A loop tyrosine, touched by two binder helices at once, marks the site on this target, a bacterial 2Fe-2S ferredoxin-type domain-containing protein. Every structure and outcome here is computed, not measured.

Target sequence: MAAELEAFQVTFLLPSGEQPTIPIGREEHIWDAASAAGIKLPAMCHQGYCLTCSARLVDGGEVDQTDSLVYYPEDRDAGFVLPCTGKPRSDLRLRTHQAKQMREFRKGRKLIAPYSWSEE

Starting minibinder, 93 residues: SLKREIRNLEKKIKKAEKQAKDIDSYSKKSILALAAQAMGGMPMKEKKKMLRKNARKLKKMSLKQAKKYGKKFVKKMLKMNKKKLKRLKKEAN

Predicted complex (target, then binder):
Amino acid sequence: MAAELEAFQVTFLLPSGEQPTIPIGREEHIWDAASAAGIKLPAMCHQGYCLTCSARLVDGGEVDQTDSLVYYPEDRDAGFVLPCTGKPRSDLRLRTHQAKQMREFRKGRKLIAPYSWSEE
Amino acid sequence: SLKREIRNLEKKIKKAEKQAKDIDSYSKKSILALAAQAMGGMPMKEKKKMLRKNARKLKKMSLKQAKKYGKKFVKKMLKMNKKKLKRLKKEAN
């Protein structure tokens, strides 16, 4: 009961240099909450496979990625987050727009980084 | 443009073929990822539905079963994509 109503402070470190912070419930997808608050984040598949939405934890933290179709333990260990299917489990500071970095990280470990058809 | 669509499909077919050579070394998660890559010529709505179905099936399989299933599925998708590619090239002529 109480844990399901819990909200966390999530800060987005945007390419602009802006660092907005919003409360996000433990059962909310991070991308959806950001969008509702007017914070524009990239996304395409919303199923946790195409990596367009990729972000990276700056100061540690925990994100539940069980809704993600393709998310490796290696991604978690490196601090990558897929906000479209990720739910916060702590306060977070997320460096956004990390798709390129995450794809290079996976390539270096021979992990698969699928694209959606709408991506270049 | 039709030329861009042909180039994009060619790239996705080649990438999926290259990755499929290593499928015997893949985890179930990587098999699902390869399936997603191989469905590159499919409309997004159908792709989402099929990926959900494959994810549920793979979760219940042993790794050995998943590799066999994955090889068959990827081969089928690549065949469909190559057929689409051939059709698009004819339209471009």

The tyrosine is target Tyr49, which meets binder helices 2 and 3. Helix 2 also lies along target Leu69, Val70, Tyr72, Ile112 and Pro114. Replacements are always in the binder, and each candidate is compared with the incumbent, the best design so far.

## Candidate 1

If p.Leu32Arg/p.Arg52His is applied, predicted binding goes down. Binder Leu32, in helix 2, rests against target Leu69, while binder Arg52, in helix 3, only grazes target Gln47. The candidate cannot be placed reliably, but charge at a hydrophobic contact is a plausible cost.

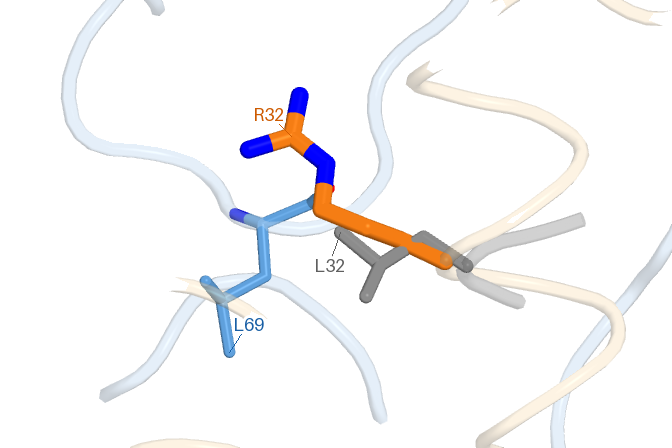
Binder p.Leu32Arg beside target Leu69, with the old side chain gray, the new one orange and the target blue. These views use one predicted model apiece and draw its polar contacts as dashes; a bond that most other predictions lack is treated as absent in the text.

## Candidate 2

The binder is altered by p.Ala33Lys/p.Leu34Val, and its modelled grip loosens greatly. In helix 2, Ala33 nestles among target Val70, Ile112 and Pro114, while its neighbour Leu34 just brushes that isoleucine. No dependable pose results; lysine may be too long and polar for this recess.

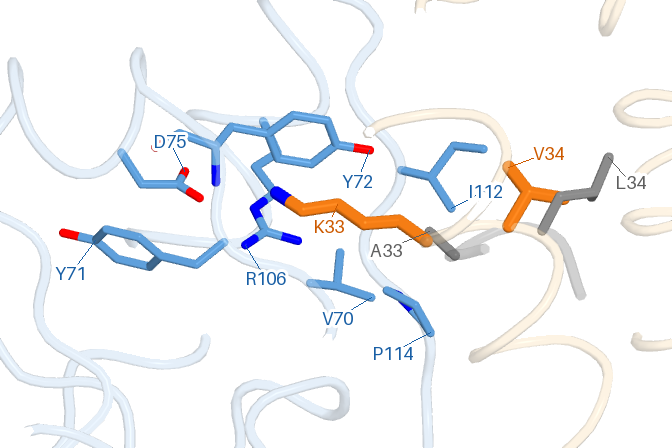
Binder p.Ala33Lys/p.Leu34Val overlaid on the incumbent's pose, near target Val70, Ile112 and Pro114.

## Candidate 3

For p.Lys47Arg, predicted binding deteriorates relative to the incumbent. Binder Lys47, in helix 3, lies against target Tyr49. Arginine keeps the charge, and without a trustworthy pose the contacts leave the loss unexplained.

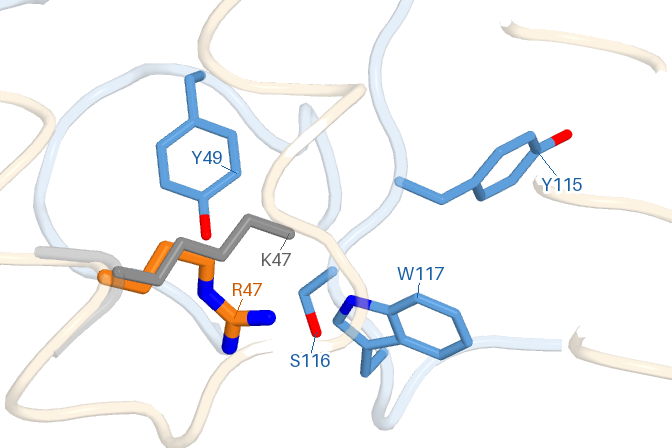
Binder p.Lys47Arg overlaid on the incumbent's pose, near target Tyr49, Tyr115 and Trp117.

## Candidate 4

What p.Tyr26Glu/p.Lys48Ile produces is much weaker predicted binding. Binder loop residue Tyr26 covers target Ile112, and Lys48 of helix 3 meets target Gln47. The new contacts are uncertain, but either swap could be a mismatch: charge against hydrocarbon, or hydrocarbon against an amide.

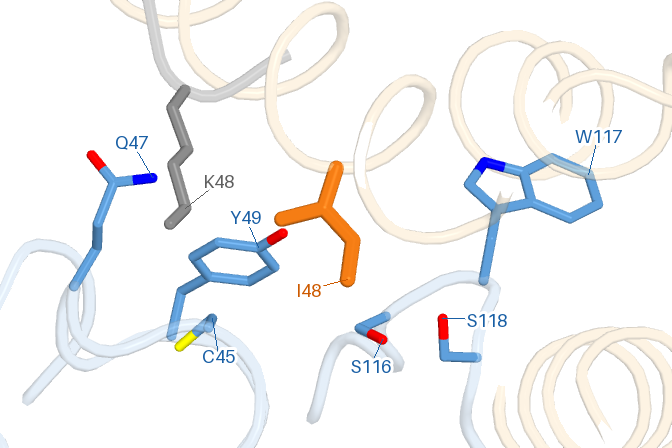
Binder p.Lys48Ile overlaid on the incumbent's pose, near target Cys45, Gln47 and Tyr49.

## Candidate 5

The computed outcome of p.Ala55Leu is a less stable complex. Binder Ala55, in helix 3, sits just within reach of target Leu69. Leucine yields no settled pose, so the extra bulk may crowd this edge.

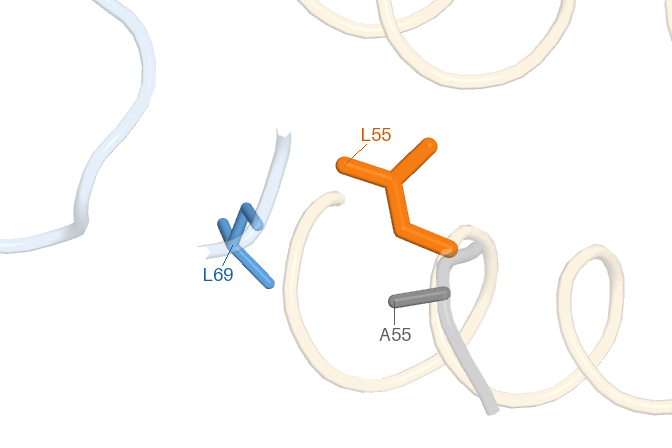
Binder p.Ala55Leu overlaid on the incumbent's pose, near target Leu69.

## Candidate 6

The read on p.Ser30Thr/p.Leu51Ala is a predicted loss in affinity. Ser30 of helix 2 hydrogen-bonds to target Tyr72, and Leu51 of helix 3 leans on target Tyr49. With placement unresolved, either a disturbed hydrogen bond or lost cover for the ring could be responsible.

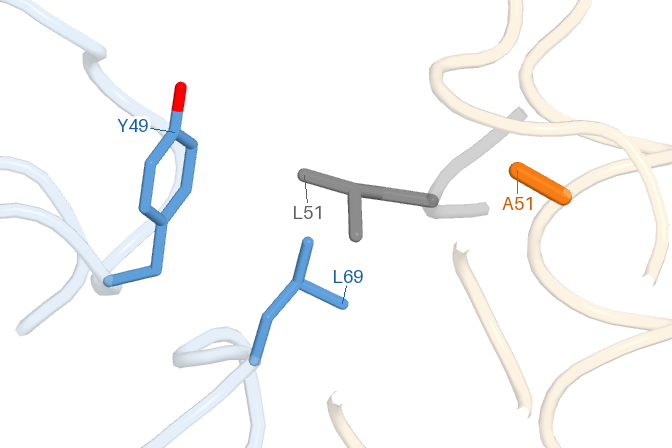
Binder p.Leu51Ala overlaid on the incumbent's pose, near target Tyr49 and Leu69.

## Candidate 7

If p.Met39Trp is applied, expected binding falls steeply. Binder Met39, in helix 2, has no lasting target contact, and the candidate has no reliable pose. Contacts offer no explanation, though the large indole might disturb the binder's own packing.

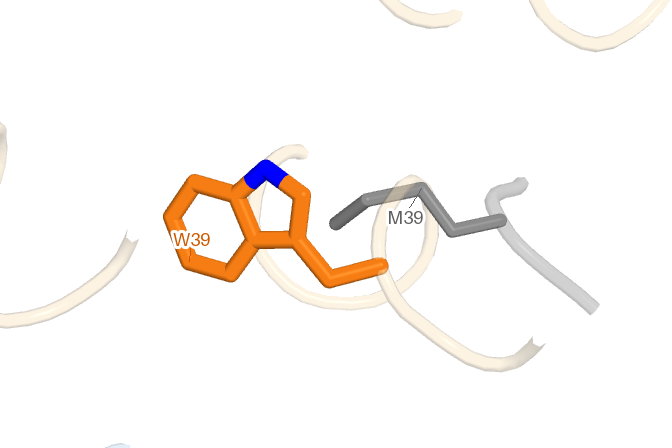
Binder p.Met39Trp overlaid on the incumbent's pose, with no target residue close enough to draw.

## Candidate 8

The binder is altered by p.Ala33Leu, which sharply loosens its predicted grip. Alanine's fit against target Val70, Ile112 and Pro114 gives way to an uncertain pose. Leucine is hydrophobic and acts alone here, so size is the likely problem, consistent with candidate 2.

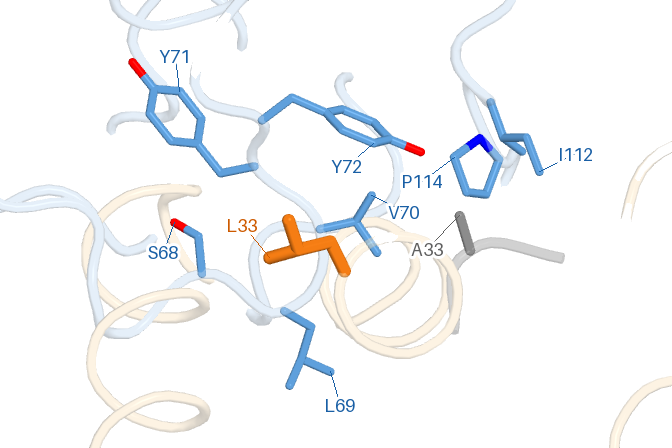
Binder p.Ala33Leu overlaid on the incumbent's pose, near target Val70, Ile112 and Pro114.

## Candidate 9

For p.Lys15Glu/p.Lys47Arg, predicted binding improves, and both replacements carry forward. In helix 1, Lys15 only skims target Tyr115, whereas Glu15 forms a salt bridge with target Lys107. Binder position 47 trades packing against target Tyr49 for a faint touch on Trp117. Elsewhere, binder Leu32 gains target Val70, and binder Lys48 hydrogen-bonds to the backbone of target Cys45. Since arginine alone loses ground in candidate 3, the glutamate appears to make the difference, probably through charge pairing.

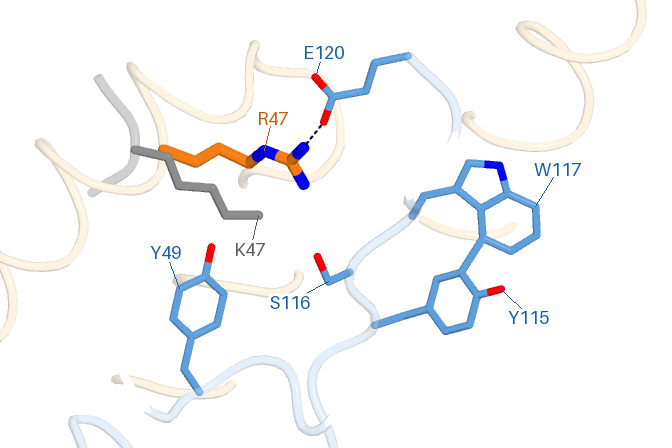
Binder p.Lys47Arg with target Tyr49, Tyr115, Trp117 and Glu120.

## Candidate 10

What p.Arg4Ser/p.Ser27Phe produces is far weaker modelled binding. Arg4 of helix 1 has no regular target partner, and binder loop residue Ser27 lightly touches target Tyr72. Phenylalanine may crowd that ring, but no firm pose is available to show it.

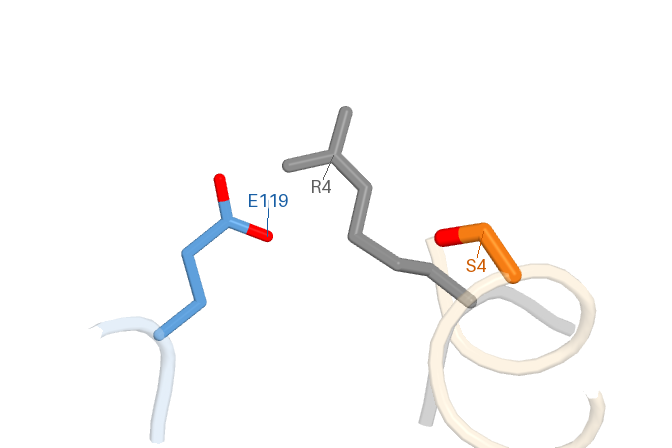
Binder p.Arg4Ser overlaid on the incumbent's pose, near target Glu119.

## Candidate 11

The computed outcome of p.Lys29Leu is a more stable complex, and this becomes the incumbent. In helix 2, Lys29 contacts target Tyr72 and hydrogen-bonds to the backbone of Tyr71; leucine instead presses against target Val70 and Tyr72. The nonpolar fit seems to outweigh losing that bond, along with the contacts of binder Ala36 with target Pro114 and binder Lys48 with target Cys45.

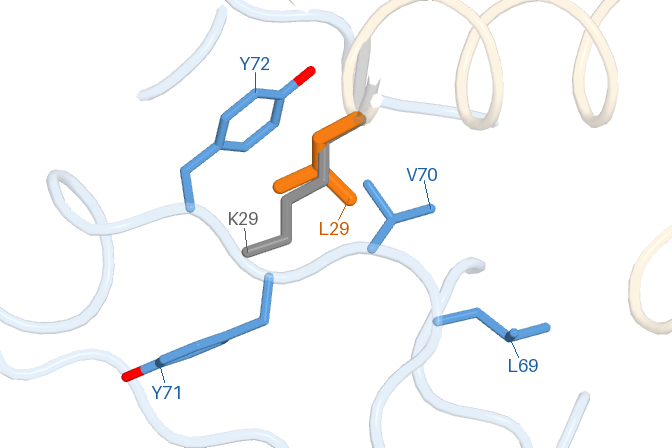
Binder p.Lys29Leu with target Leu69, Val70, Tyr71 and Tyr72.

## Candidate 12

The read on p.Leu51Met is a predicted gain in affinity, so it is kept. Leucine contacts only target Tyr49, while methionine spans Tyr49 and Leu69, perhaps because its unbranched chain is more adaptable. Binder Ala36 regains target Pro114. Binder Lys48 again touches target Cys45 and adds a hydrogen bond from its own backbone to target Gln47.

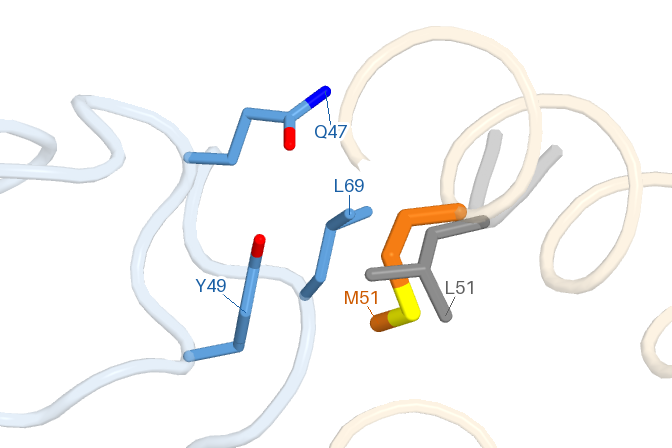
Binder p.Leu51Met with target Gln47, Tyr49 and Leu69.

## Candidate 13

If p.Arg4Gly/p.Lys48Arg is applied, predicted binding drops heavily. Binder Arg4 hardly reaches target Glu120, whereas binder Lys48 fits against target Cys45 and Gln47. No convincing pose emerges. Glycine could weaken helix 1, or the broad guanidinium could fit the target loop poorly.

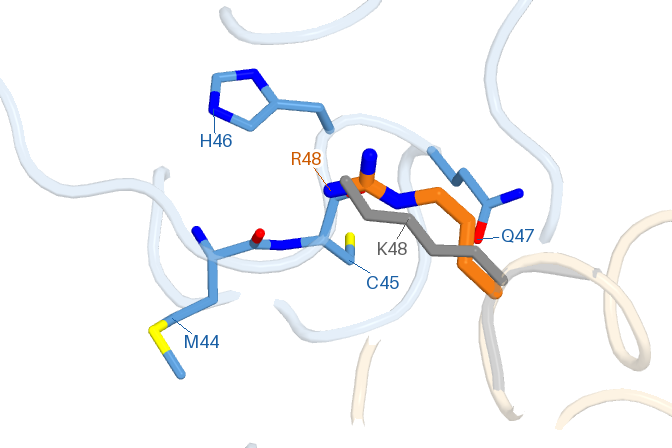
Binder p.Lys48Arg overlaid on the incumbent's pose, near target Met44, Cys45, His46 and Gln47.

## Candidate 14

The binder is altered by p.Leu29Lys/p.Met42Val, and its modelled grip becomes much looser. Binder Lys29 retains target Val70 and Tyr72 and recovers the bond to the Tyr71 backbone. Binder loop position 42 has no stable target contact before or after. Contacts do not explain so large a loss, though its direction agrees with candidate 11.

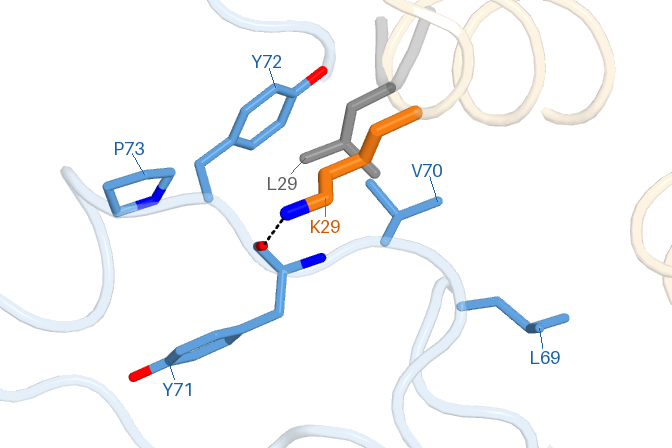
Binder p.Leu29Lys with target Val70, Tyr71 and Tyr72.

## Candidate 15

For p.Arg47Thr, predicted binding deteriorates. Binder Arg47 by now lies against target Trp117, while threonine, presumably too short, holds no contact. The pose shifts: binder Leu34 and Gln37 pick up target Ile112 and Pro114, respectively. Meanwhile binder Leu32, Gln37 and Lys48 lose their respective links to target Leu69, the Tyr115 backbone and Cys45.

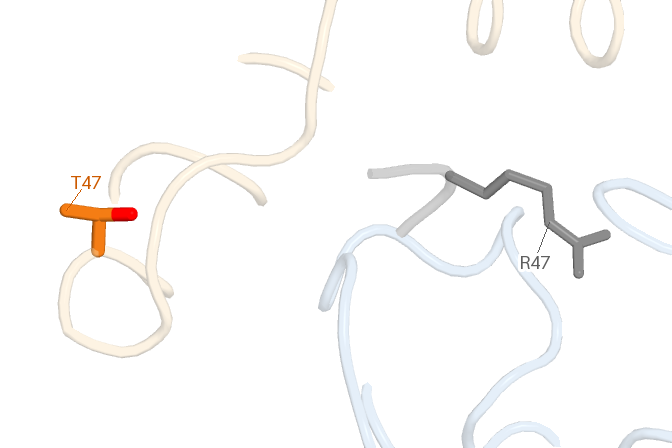
Binder p.Arg47Thr, with the old binder overlaid on the new pose and no target residue close enough to draw.

## Candidate 16

What p.Lys12Ala/p.Lys48Asn produces is tighter predicted binding, and both are retained. Binder Asn48 keeps lysine's packing with target Cys45 and Gln47 and adds Tyr49. In place of the backbone bond to target Gln47, it hydrogen-bonds to Tyr49 and the Cys45 backbone. Position 12 of helix 1 gives up target Trp117, and binder Met51 loses target Leu69. A compact amide plausibly suits this loop's polar groups, although neither replacement is tested alone.

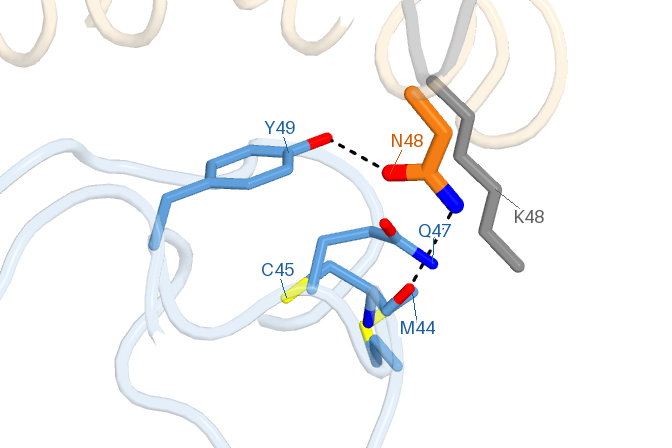
Binder p.Lys48Asn with target Met44, Cys45, Gln47 and Tyr49.

## Candidate 17

The computed outcome of p.Met44Pro/p.Arg47Thr is a complex of about equal stability, so the incumbent stays. Early in helix 3, binder Met44 contacts target Met44 and Cys45; proline keeps only the former. Binder Thr47 preserves arginine's current contact with target Tyr49 but lacks its bond to the Tyr115 backbone. Set beside candidate 15, this suggests that threonine's cost depends on its neighbours.

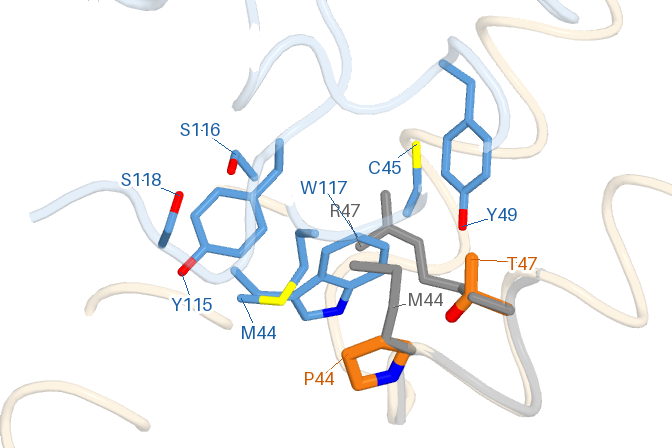
Binder p.Met44Pro/p.Arg47Thr with target Met44, Cys45, Tyr49 and Tyr115.

## What the target wants

The best design overall is candidate 16, predicted to bind far better than the start. It carries p.Lys12Ala/p.Lys15Glu/p.Lys29Leu/p.Lys47Arg/p.Lys48Asn/p.Leu51Met.

Final sequence: SLKREIRNLEKAIKEAEKQAKDIDSYSKLSILALAAQAMGGMPMKERNKMMRKNARKLKKMSLKQAKKYGKKFVKKMLKMNKKKLKRLKKEAN

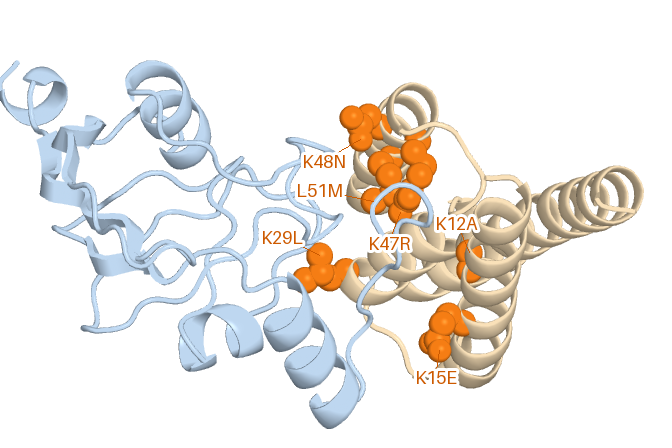
The final complex, with the target pale blue, the binder pale orange and side chains that differ from the start as orange spheres.

The predictions favor a nonpolar face on helix 2, with Leu29, Leu32, Ala33 and Ala36 covering target Tyr49, Leu69, Val70, Tyr72, Ile112 and Pro114. Binder Ser30 and Gln37 flank it with hydrogen bonds to target Tyr72 and the Tyr115 backbone. Around target Tyr49, they favor flexible methionine at binder position 51, a short amide at 48 and, depending on context, arginine at 47. An acid at binder position 15 appears to suit target Lys107.

The clearest things to avoid, by prediction, are added bulk at binder positions 33, 39 and 55, and lysine at 29. Charge at 26 or 32, alanine at 51, and isoleucine or arginine at 48 also look unfavorable, though that evidence comes only from paired replacements.